Student: The starting design is a nanobody against a bacterial cupin type-2 domain-containing protein.

Target sequence: MPHVFTAAHAARLPSMSGRISVDIFRHGSLDVRWYAPFGMDNQTPHDRDEVYVVASGEGHFRCEGELTPCRAGDLIFAPAGSEHRFEDFSADFGAWMILCGPKGGEAP

Starting nanobody: QVQLVESGGGLVRTGGSLRLSCAASGSGSRFVNFKWYRQAPGLQREWIATIYLGGSVDYASSVEGRFTGSRENEETVYLYLNNLEPEDTAVYYCEVLDFSSARFYWGQGTQVTVSS

Predicted structure:
């Protein structure tokens, strides 16, 4: 699947299913989505490690109680099973969301 | 312009099998994920499978183990319906996400009828 997925095209994807993310592709354990929340981010923990790459806008990332500002260009890691969400995000906030690895996260 | 065409439906006996096809076409399109739905008379449309770009497939529990999805290329997917039961009688629909236009497209459906 040698495709270039641009953030400009991804930002136009519909969010009409009541979801805050749109599935882009899956390959083995790699699961890539476009994440663009409306209003409140009410996501529940995933059982795999997650990476977000902020493509547009700005906001704050809350993970296990800690709140950190983030903006386009930032890379964010959320461990498997962590409680996390974005808060106070701009209307144009969008990020690539990547889940990878085994259920329960990587072990040493 | 994107066009999405399902085919392969028909009348089969209980225990029979069918292969459904869904073919998408369109200049400049980037077809990502295909989904299969079905709708029996008087019921709501039911999601049955998602075939991801990359070939992975998720199934609804109602069809897991009996139905198999596969992807030939970016434009064409199949749904193999095995061990069919009368309860599988429905119009089967395909939906595709075209990443370039940022739109979902539906076909007109293909009828599957399972007789006793």
């Amino acid at each position: 699947m040698p495709h270039v997925f641009t953030a400009a095209h991804a930002a136009r994807l519909p969010s009409m299913s009541g979801r805050i993310s749109v599935d882009i592709f899956r390959h083995g354990s790699l699961d890539v989505r476009w994440y663009a929340p409306f209003g409140m981010d009410n996501q529940t923990p995933h059982d795999r490690d997650e990476v977000y790459v902020v493509a547009s806008g700005e906001g704050h990332f809350r993970c296990e109680g800690e709140l950190t500002p983030c903006r386009a260009g930032d890379l964010i890691f959320a461990p498997a099973g962590s409680e996390h969400r974005f808060e106070d995000f701009s209307a144009d906030f969008g990020a690539w969301m990547i889940l990878c690895g085994p259920k329960g996260g990587e072990a040493p | 312009q994107v066009q999405l065409v399902e085919s392969g439906g028909g009348l089969v006996r209980t225990g029979g099998s069918l292969r459904l096809s869904c073919a998408a076409s369109g200049s400049g399109s980037r077809f990502v994920n295909f989904k299969w739905y079905r709708q029996a008379p008087g019921l709501q449309r039911e999601w049955i499978a998602t075939i991801y770009l990359g070939g992975s497939v998720d199934y609804a529990s109602s069809v897991e183990g009996r139905f198999t999805g596969s992807r030939e290329n970016e434009e064409t997917v199949y749904l193999y319906l095995n061990n069919l039961e009368p309860e599988d009688t429905a119009v089967y629909y395909c939906e595709v996400l075209d990443f370039s236009s940022a739109r979902f497209y539906w076909g007109q459906g293909t009828q599957v009828t399972v007789s006793s």

How does it sit on the target?

Tutor: Every structure and outcome here is a computed prediction, not a measurement. Numbering runs sequentially along each chain; among the residues we discuss, those up to 27 are the target's and those from 30 onward are the binder's.

In CDR3, the binder's Phe99 lies against a largely hydrophobic patch of target Phe5, His9, Ala10, Leu13 and Ile24. Nearby, Leu97 meets Leu13 and Phe104 meets Pro14. In CDR1, Arg30 rests on target His3 and Val32 on Phe5. In CDR2, Leu53 touches target His3, Phe5 and Phe25, while Tyr52, Ser56 and Asp58 gather around Arg26.

Student: Does changing leucine 53 to methionine improve affinity?

Tutor: No, predicted affinity drops. Leucine lies against three target rings, His3, Phe5 and Phe25, whereas the methionine version cannot be placed reliably. A longer, more flexible chain may fit those rings less well, though there are no new contacts to confirm it.

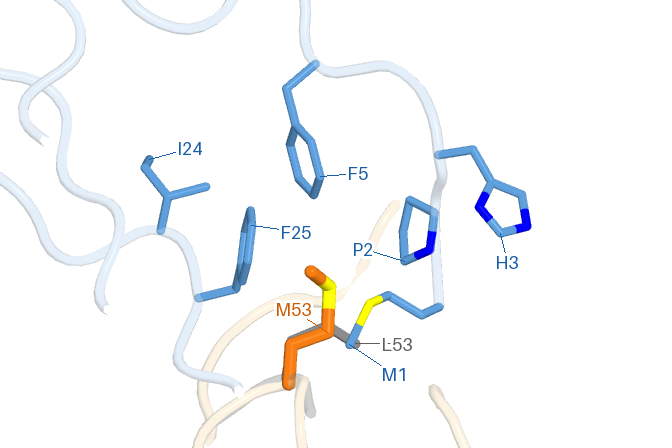
Leucine 53 to methionine, with the old side chain gray, the new one orange and target residues, including His3, Phe5 and Phe25, blue. Only one of the repeated predictions is pictured each time, with dashes for its possible hydrogen bonds; the discussion ignores those that don't recur across predictions.

Student: Compared with the starting design, does arginine 30 to leucine improve binding?

Tutor: Yes, predicted binding improves, and this becomes the working design. Arginine touches only target His3, while leucine reaches Phe5 as well. A nonpolar side chain in this part of CDR1 probably covers that aromatic surface better.

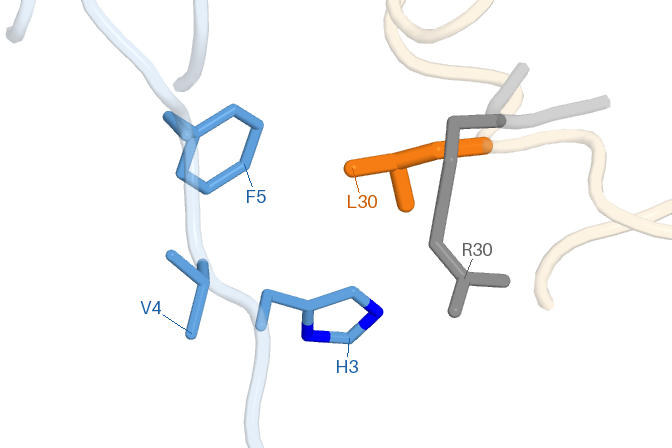
Arginine 30 to leucine, beside target His3, Val4 and Phe5.

Student: Up, down or flat: binding after leucine 53 to isoleucine?

Tutor: Down, in the prediction, so leucine stays. In the working design it rests on target Phe25. Isoleucine keeps that contact and adds Pro2, but neighbouring Gly54 loses its backbone hydrogen bond to target Arg26. Branching closer to the backbone may shift CDR2.

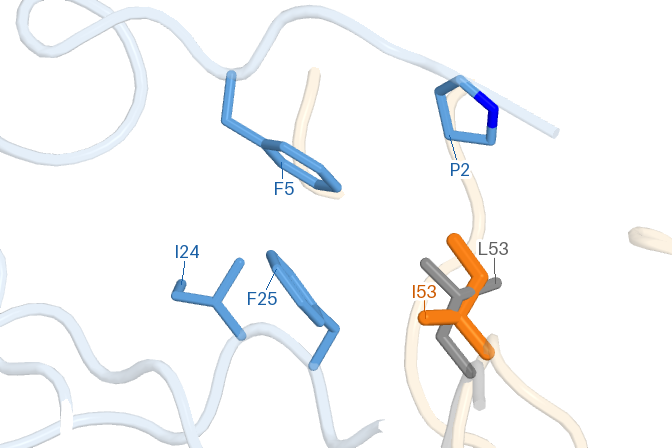
Leucine 53 to isoleucine, with target Pro2, Phe5, Ile24 and Phe25.

Student: After phenylalanine 99 to methionine, does the binder attach better?

Tutor: No, it is predicted to attach less well. Methionine stays in the hydrophobic patch but misses target Leu13, and the binder's Val32 comes off Phe5. In CDR2, the backbone bond to Arg26 passes from Gly54 to Leu53. A thin, flexible chain probably fills the patch less completely than a flat ring.

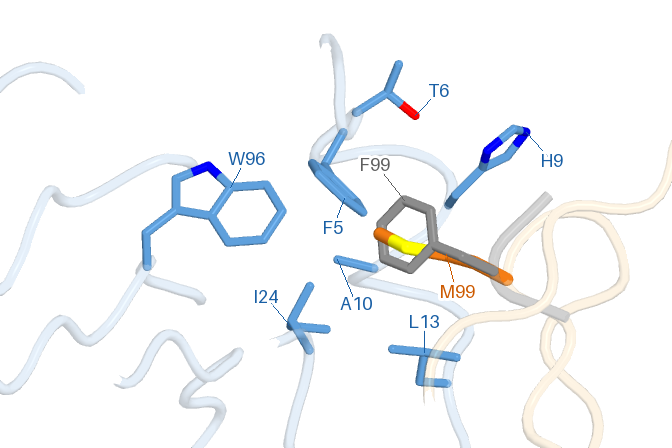
Phenylalanine 99 to methionine, among target Phe5, His9, Ala10, Leu13 and Ile24.

Student: Does affinity improve with phenylalanine 99 to tryptophan, serine 100 to leucine and serine 101 to tryptophan together?

Tutor: No, computed affinity drops. Both serines lose their backbone hydrogen bonds to target Arg12, and positions 99 and 100 bond to His9 instead. Trp99 misses Leu13, and Trp101 only grazes the target. Salt bridges form elsewhere, to target Asp23 and Arg19, but Leu30 and Val32 leave Phe5, and Leu53 leaves Phe25. The bulkier CDR3 may displace the other loops, though no single substitution can be blamed.

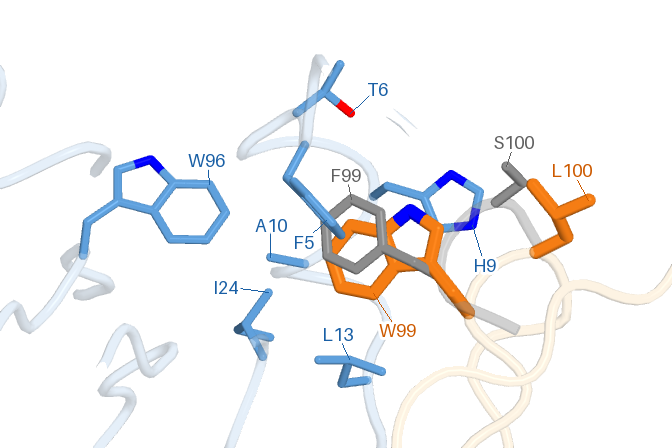
Phenylalanine 99 to tryptophan and serine 100 to leucine, near target Phe5, His9 and Leu13.

Student: Against the working design, is binding improved by glycine 54 to lysine with serine 100 to glutamate?

Tutor: No, modelled binding declines. Lys54 reaches target Met1 and His27, but glycine's backbone bond to Arg26 is gone. Glu100 loses the bond to Arg12 and scarcely meets His9. The new contacts apparently do not make up for those hydrogen bonds.

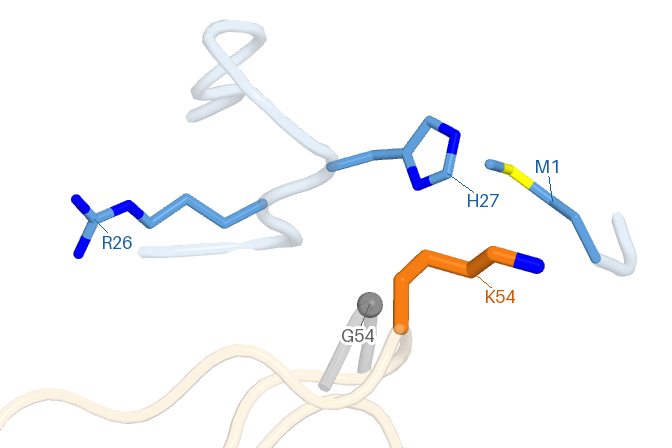
Glycine 54 to lysine, beside target Met1, Arg26 and His27.

Student: Is binding up, down or flat after valine 32 to phenylalanine?

Tutor: Far down, by the prediction. Valine sits against target Phe5, and with phenylalanine no dependable arrangement of the complex emerges. The space beneath CDR1 may be too tight for a ring.

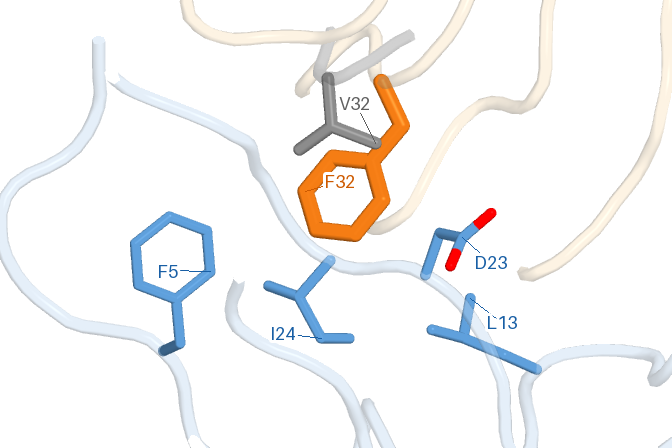
Valine 32 to phenylalanine, with target Phe5, Leu13, Asp23 and Ile24.

Student: Does the binder attach better with phenylalanine 104 to leucine?

Tutor: No, it is expected to attach about as before, and the working design keeps phenylalanine. Leucine covers the same target Pro14, which Leu97 now also touches, and the backbone bond to Arg26 moves from Gly54 to Leu53. This edge of CDR3 does not seem to need an aromatic ring.

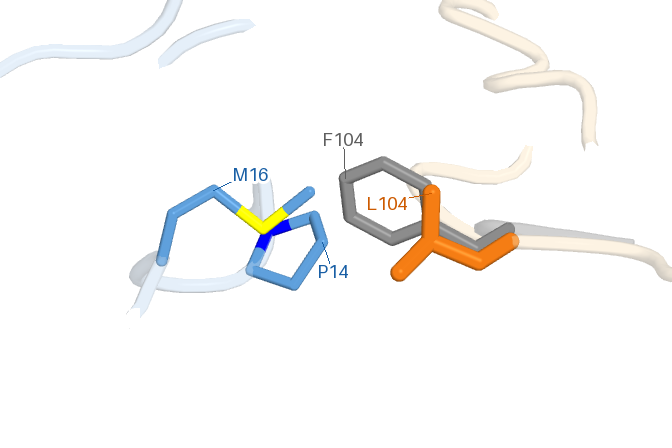
Phenylalanine 104 to leucine, near target Pro14 and Met16.

Student: Do leucine 30 to aspartate, tyrosine 52 to phenylalanine and glycine 54 to phenylalanine together improve affinity?

Tutor: No, predicted affinity is steady, and none is carried forward. Asp30 trades nonpolar contact with target His3 and Phe5 for a hydrogen bond to His3. Phe52 lies against Asp23 and Arg26, as tyrosine does. Phe54 gives up the backbone bond to Arg26 but meets Phe25 and His27, while Phe99 slips off Leu13. Gains and losses may cancel, so we cannot call each substitution neutral.

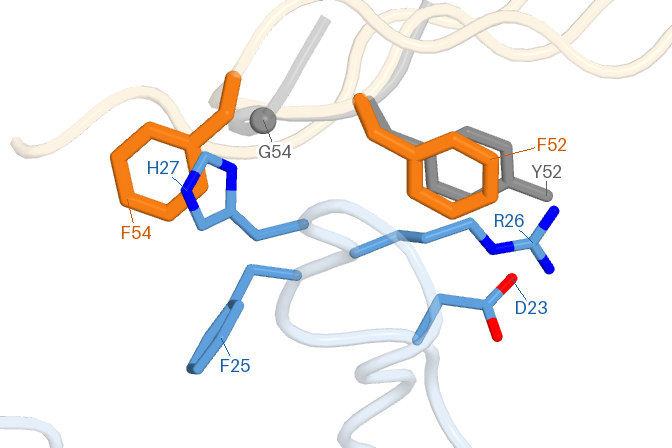
Glycine 54 to phenylalanine and tyrosine 52 to phenylalanine, with target Asp23, Phe25, Arg26 and His27.

Student: Does the leucine 97 to isoleucine version bind better than the working design?

Tutor: No, computed binding declines. Leucine sits against target Leu13, which isoleucine hardly reaches, and Val32 loses Phe5. The two side chains are the same size, so the position of the branch probably matters.

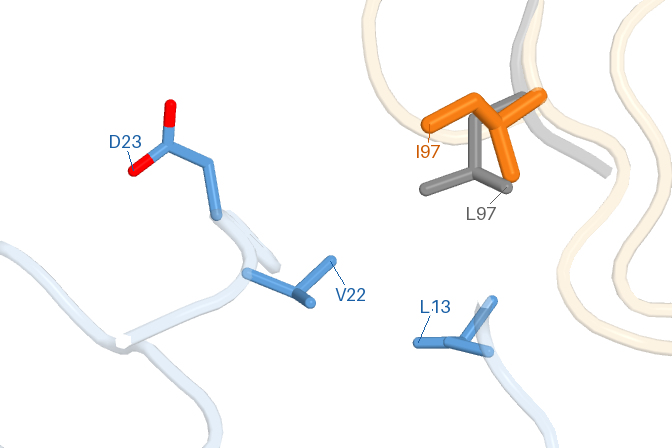
Leucine 97 to isoleucine, near target Leu13, Val22 and Asp23.

Student: Up, down or flat: leucine 30 to lysine with phenylalanine 99 to valine?

Tutor: Sharply down, in the prediction. Leu30 and Phe99 both cover target Phe5, and Phe99 spans the rest of the patch. The variant has no trustworthy placement, so its contacts are unknown. Adding a charge while removing the ring plausibly strips away too much hydrophobic contact.

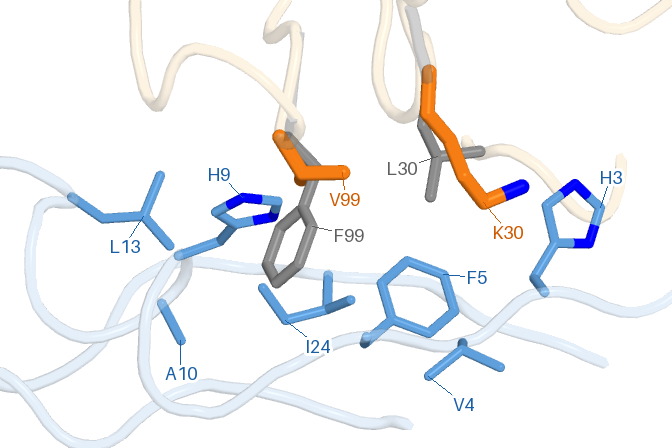
Phenylalanine 99 to valine and leucine 30 to lysine, laid onto the earlier design's pose near target His3, Phe5, Leu13 and Ile24.

Student: After aspartate 58 to glutamate and serine 100 to valine, does the binder attach better?

Tutor: Yes, it is predicted to attach better, and both join the working design. Glu58 keeps the salt bridge to target Arg26 with a longer side chain. Val100 keeps the backbone bond to Arg12 and adds contact with His9. Meanwhile, Leu53 takes over Gly54's backbone bond to Arg26, and Val32 eases off Phe5. Either the acid's reach or the cover on His9 could explain the gain.

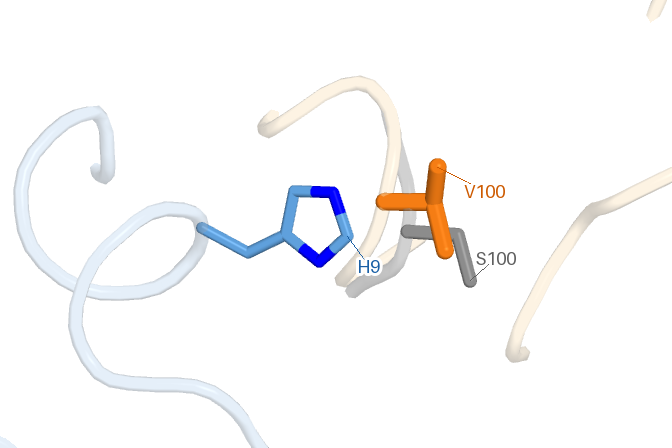
Serine 100 to valine, beside target His9.

Student: Does valine 32 to isoleucine improve affinity?

Tutor: Yes, modelled affinity improves, and isoleucine is kept. Valine by now only brushes target Phe5 and Ile24, whereas isoleucine settles against Ile24. Taken with the phenylalanine trial, this suggests room for one more carbon but not for a ring.

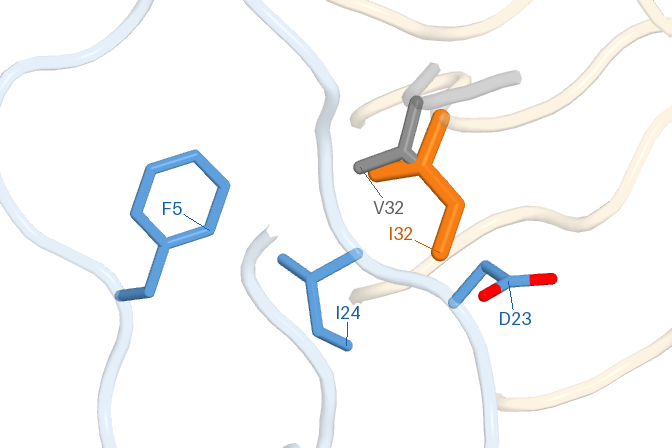
Valine 32 to isoleucine, with target Phe5, Asp23 and Ile24.

Student: Compared with the working design, does binding improve with glycine 54 to glutamate, phenylalanine 99 to valine and phenylalanine 104 to leucine?

Tutor: No, predicted binding declines steeply, and the complex is too uncertain to show new contacts. Beforehand, Gly54 hardly touches the target, Phe104 rests on Pro14 and Phe99 fills the patch. Leu104 alone makes little difference in an earlier design, and Val99 appears in another large drop. That makes valine the likeliest cause, though Glu54 may contribute.

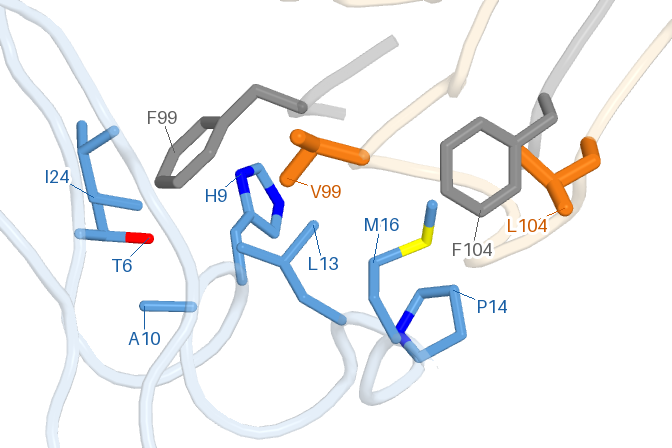
Phenylalanine 99 to valine and phenylalanine 104 to leucine, near target His9, Leu13, Pro14 and Ile24.

Student: Which way does binding go after leucine 30 to isoleucine, tyrosine 52 to serine and phenylalanine 99 to leucine?

Tutor: Down, as computed. Ile30 retains target Pro2 but loses Phe5, and Leu99 falls short of Ile24. Ser52 gives up tyrosine's contact with Asp23 and its hydrogen bond to Arg26, and Ser56 also loses its bond to the Arg26 backbone. Contact thins in all three loops, so the cost may be shared.

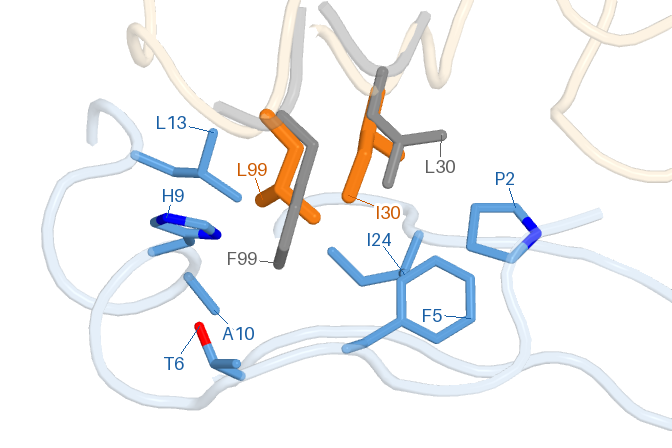
Phenylalanine 99 to leucine and leucine 30 to isoleucine, with target Pro2, Phe5, Leu13 and Ile24.

Student: With asparagine 33 to tyrosine and glycine 54 to tyrosine, does it attach better?

Tutor: No, it is expected to attach less well. In CDR1, Tyr33 still touches target Asp23 but lacks asparagine's hydrogen bond to its backbone. Tyr54 gains Phe25 and His27, while Leu53 loses Met1 and Phe25. New hydrogen bonds from Tyr52 to Asp23 and framework Glu74 to His3 apparently do not compensate.

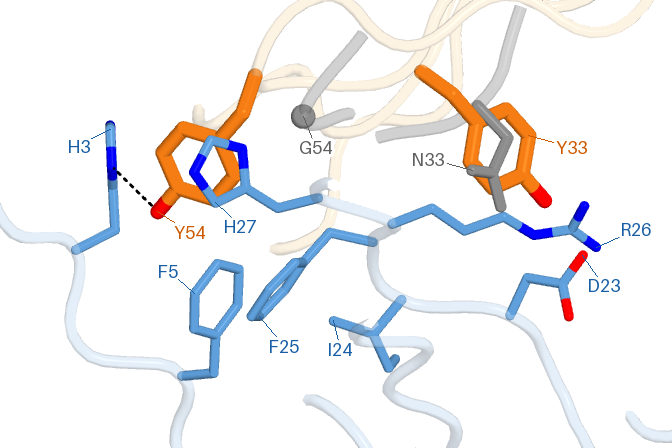
Glycine 54 to tyrosine and asparagine 33 to tyrosine, near target Asp23, Phe25 and His27.

Student: Does affinity improve with aspartate 98 to asparagine, valine 100 to tyrosine and phenylalanine 104 to isoleucine?

Tutor: Yes, predicted affinity improves, and all three enter the working design. Asp98 has no steady target contact, and Asn98 just grazes Leu13. Tyr100 keeps valine's contact with His9 and its backbone bond to Arg12. Ile104 draws back from Pro14 as Leu97 reaches it. These modest shifts do not clearly explain the gain; removing a charge or setting a ring against His9 might help.

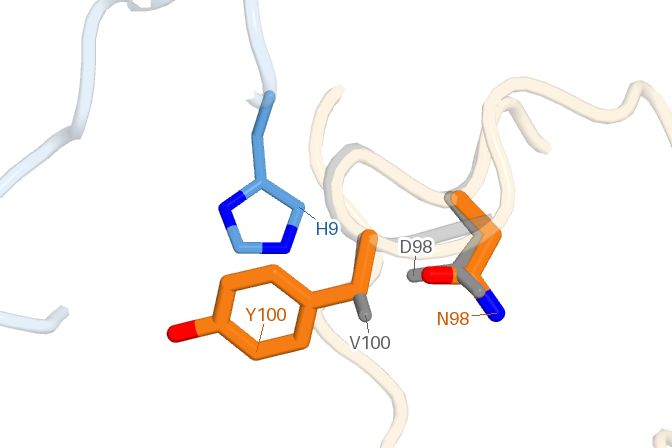
Valine 100 to tyrosine and aspartate 98 to asparagine, with target His9.

Student: Is binding better than the working design's after serine 56 to alanine, phenylalanine 99 to leucine and tyrosine 100 to valine?

Tutor: No, modelled binding declines greatly. Ala56 still touches target Arg26 but has no hydroxyl to bond with its backbone. Leu99 holds His9 and Leu13 while losing Phe5, Ala10 and Ile24. Val100 makes the same contacts as tyrosine, so the visible losses are at 56 and 99, though the trial does not separate the three.

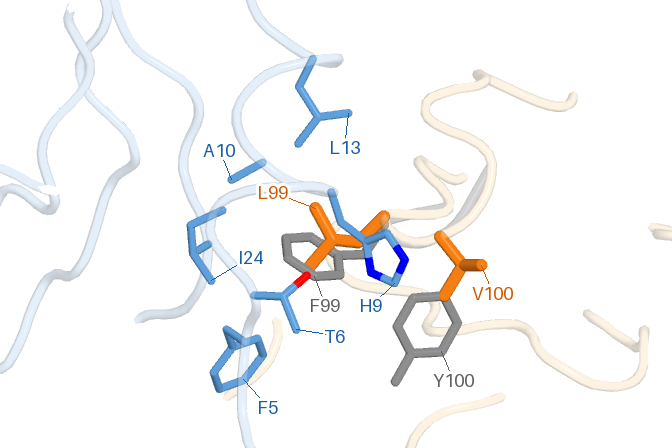
Phenylalanine 99 to leucine and tyrosine 100 to valine, among target Phe5, His9, Ala10, Leu13 and Ile24.

Student: Which design is best overall?

Tutor: The one carrying Leu30, Ile32, Glu58, Asn98, Tyr100 and Ile104. Its predicted binding is far better than the starting design's, and its interface is modelled with confidence.

Final sequence: QVQLVESGGGLVRTGGSLRLSCAASGSGSLFINFKWYRQAPGLQREWIATIYLGGSVEYASSVEGRFTGSRENEETVYLYLNNLEPEDTAVYYCEVLNFYSARIYWGQGTQVTVSS

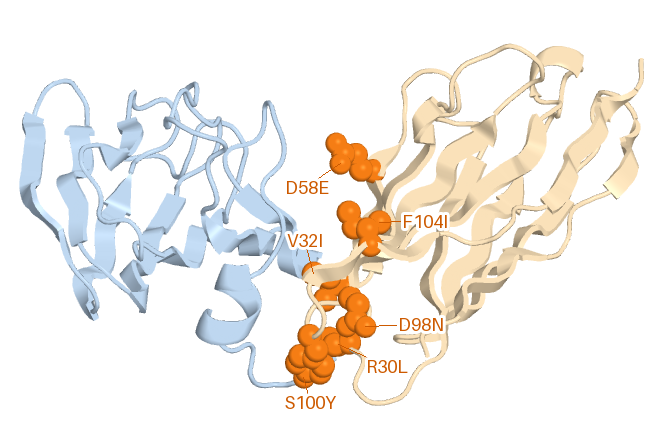
The whole final complex, with the target pale blue, the binder pale orange and side chains that differ from the start as orange spheres.

Student: What does this target want from a binder?

Tutor: The predictions favor closely fitted hydrophobic contact, centred on phenylalanine at 99 against target Phe5, His9, Ala10, Leu13 and Ile24. Every trial replacing it fares worse, although only methionine is tried alone. Around it, they favor aliphatic side chains of particular shapes: leucine at 30 on Phe5, isoleucine at 32 on Ile24, leucine at 53 on Phe25 and leucine at 97 on Leu13.

The favored design also surrounds target Arg26 with Tyr52, the hydroxyl of Ser56 and an acid at 58, and keeps Asn33 bonded to the backbone of Asp23. At 100, valine and tyrosine both cover His9 while preserving the backbone bond to Arg12, though each is tried only alongside other substitutions. Position 104 appears to accept several hydrophobic side chains.

The predictions argue against shrinking position 99, crowding 99 to 101 with bulky residues, putting a phenylalanine ring at 32, or giving up hydrogen bonds to the target's backbone. Even similar side chains need care: isoleucine is a poorer choice than leucine at both 53 and 97.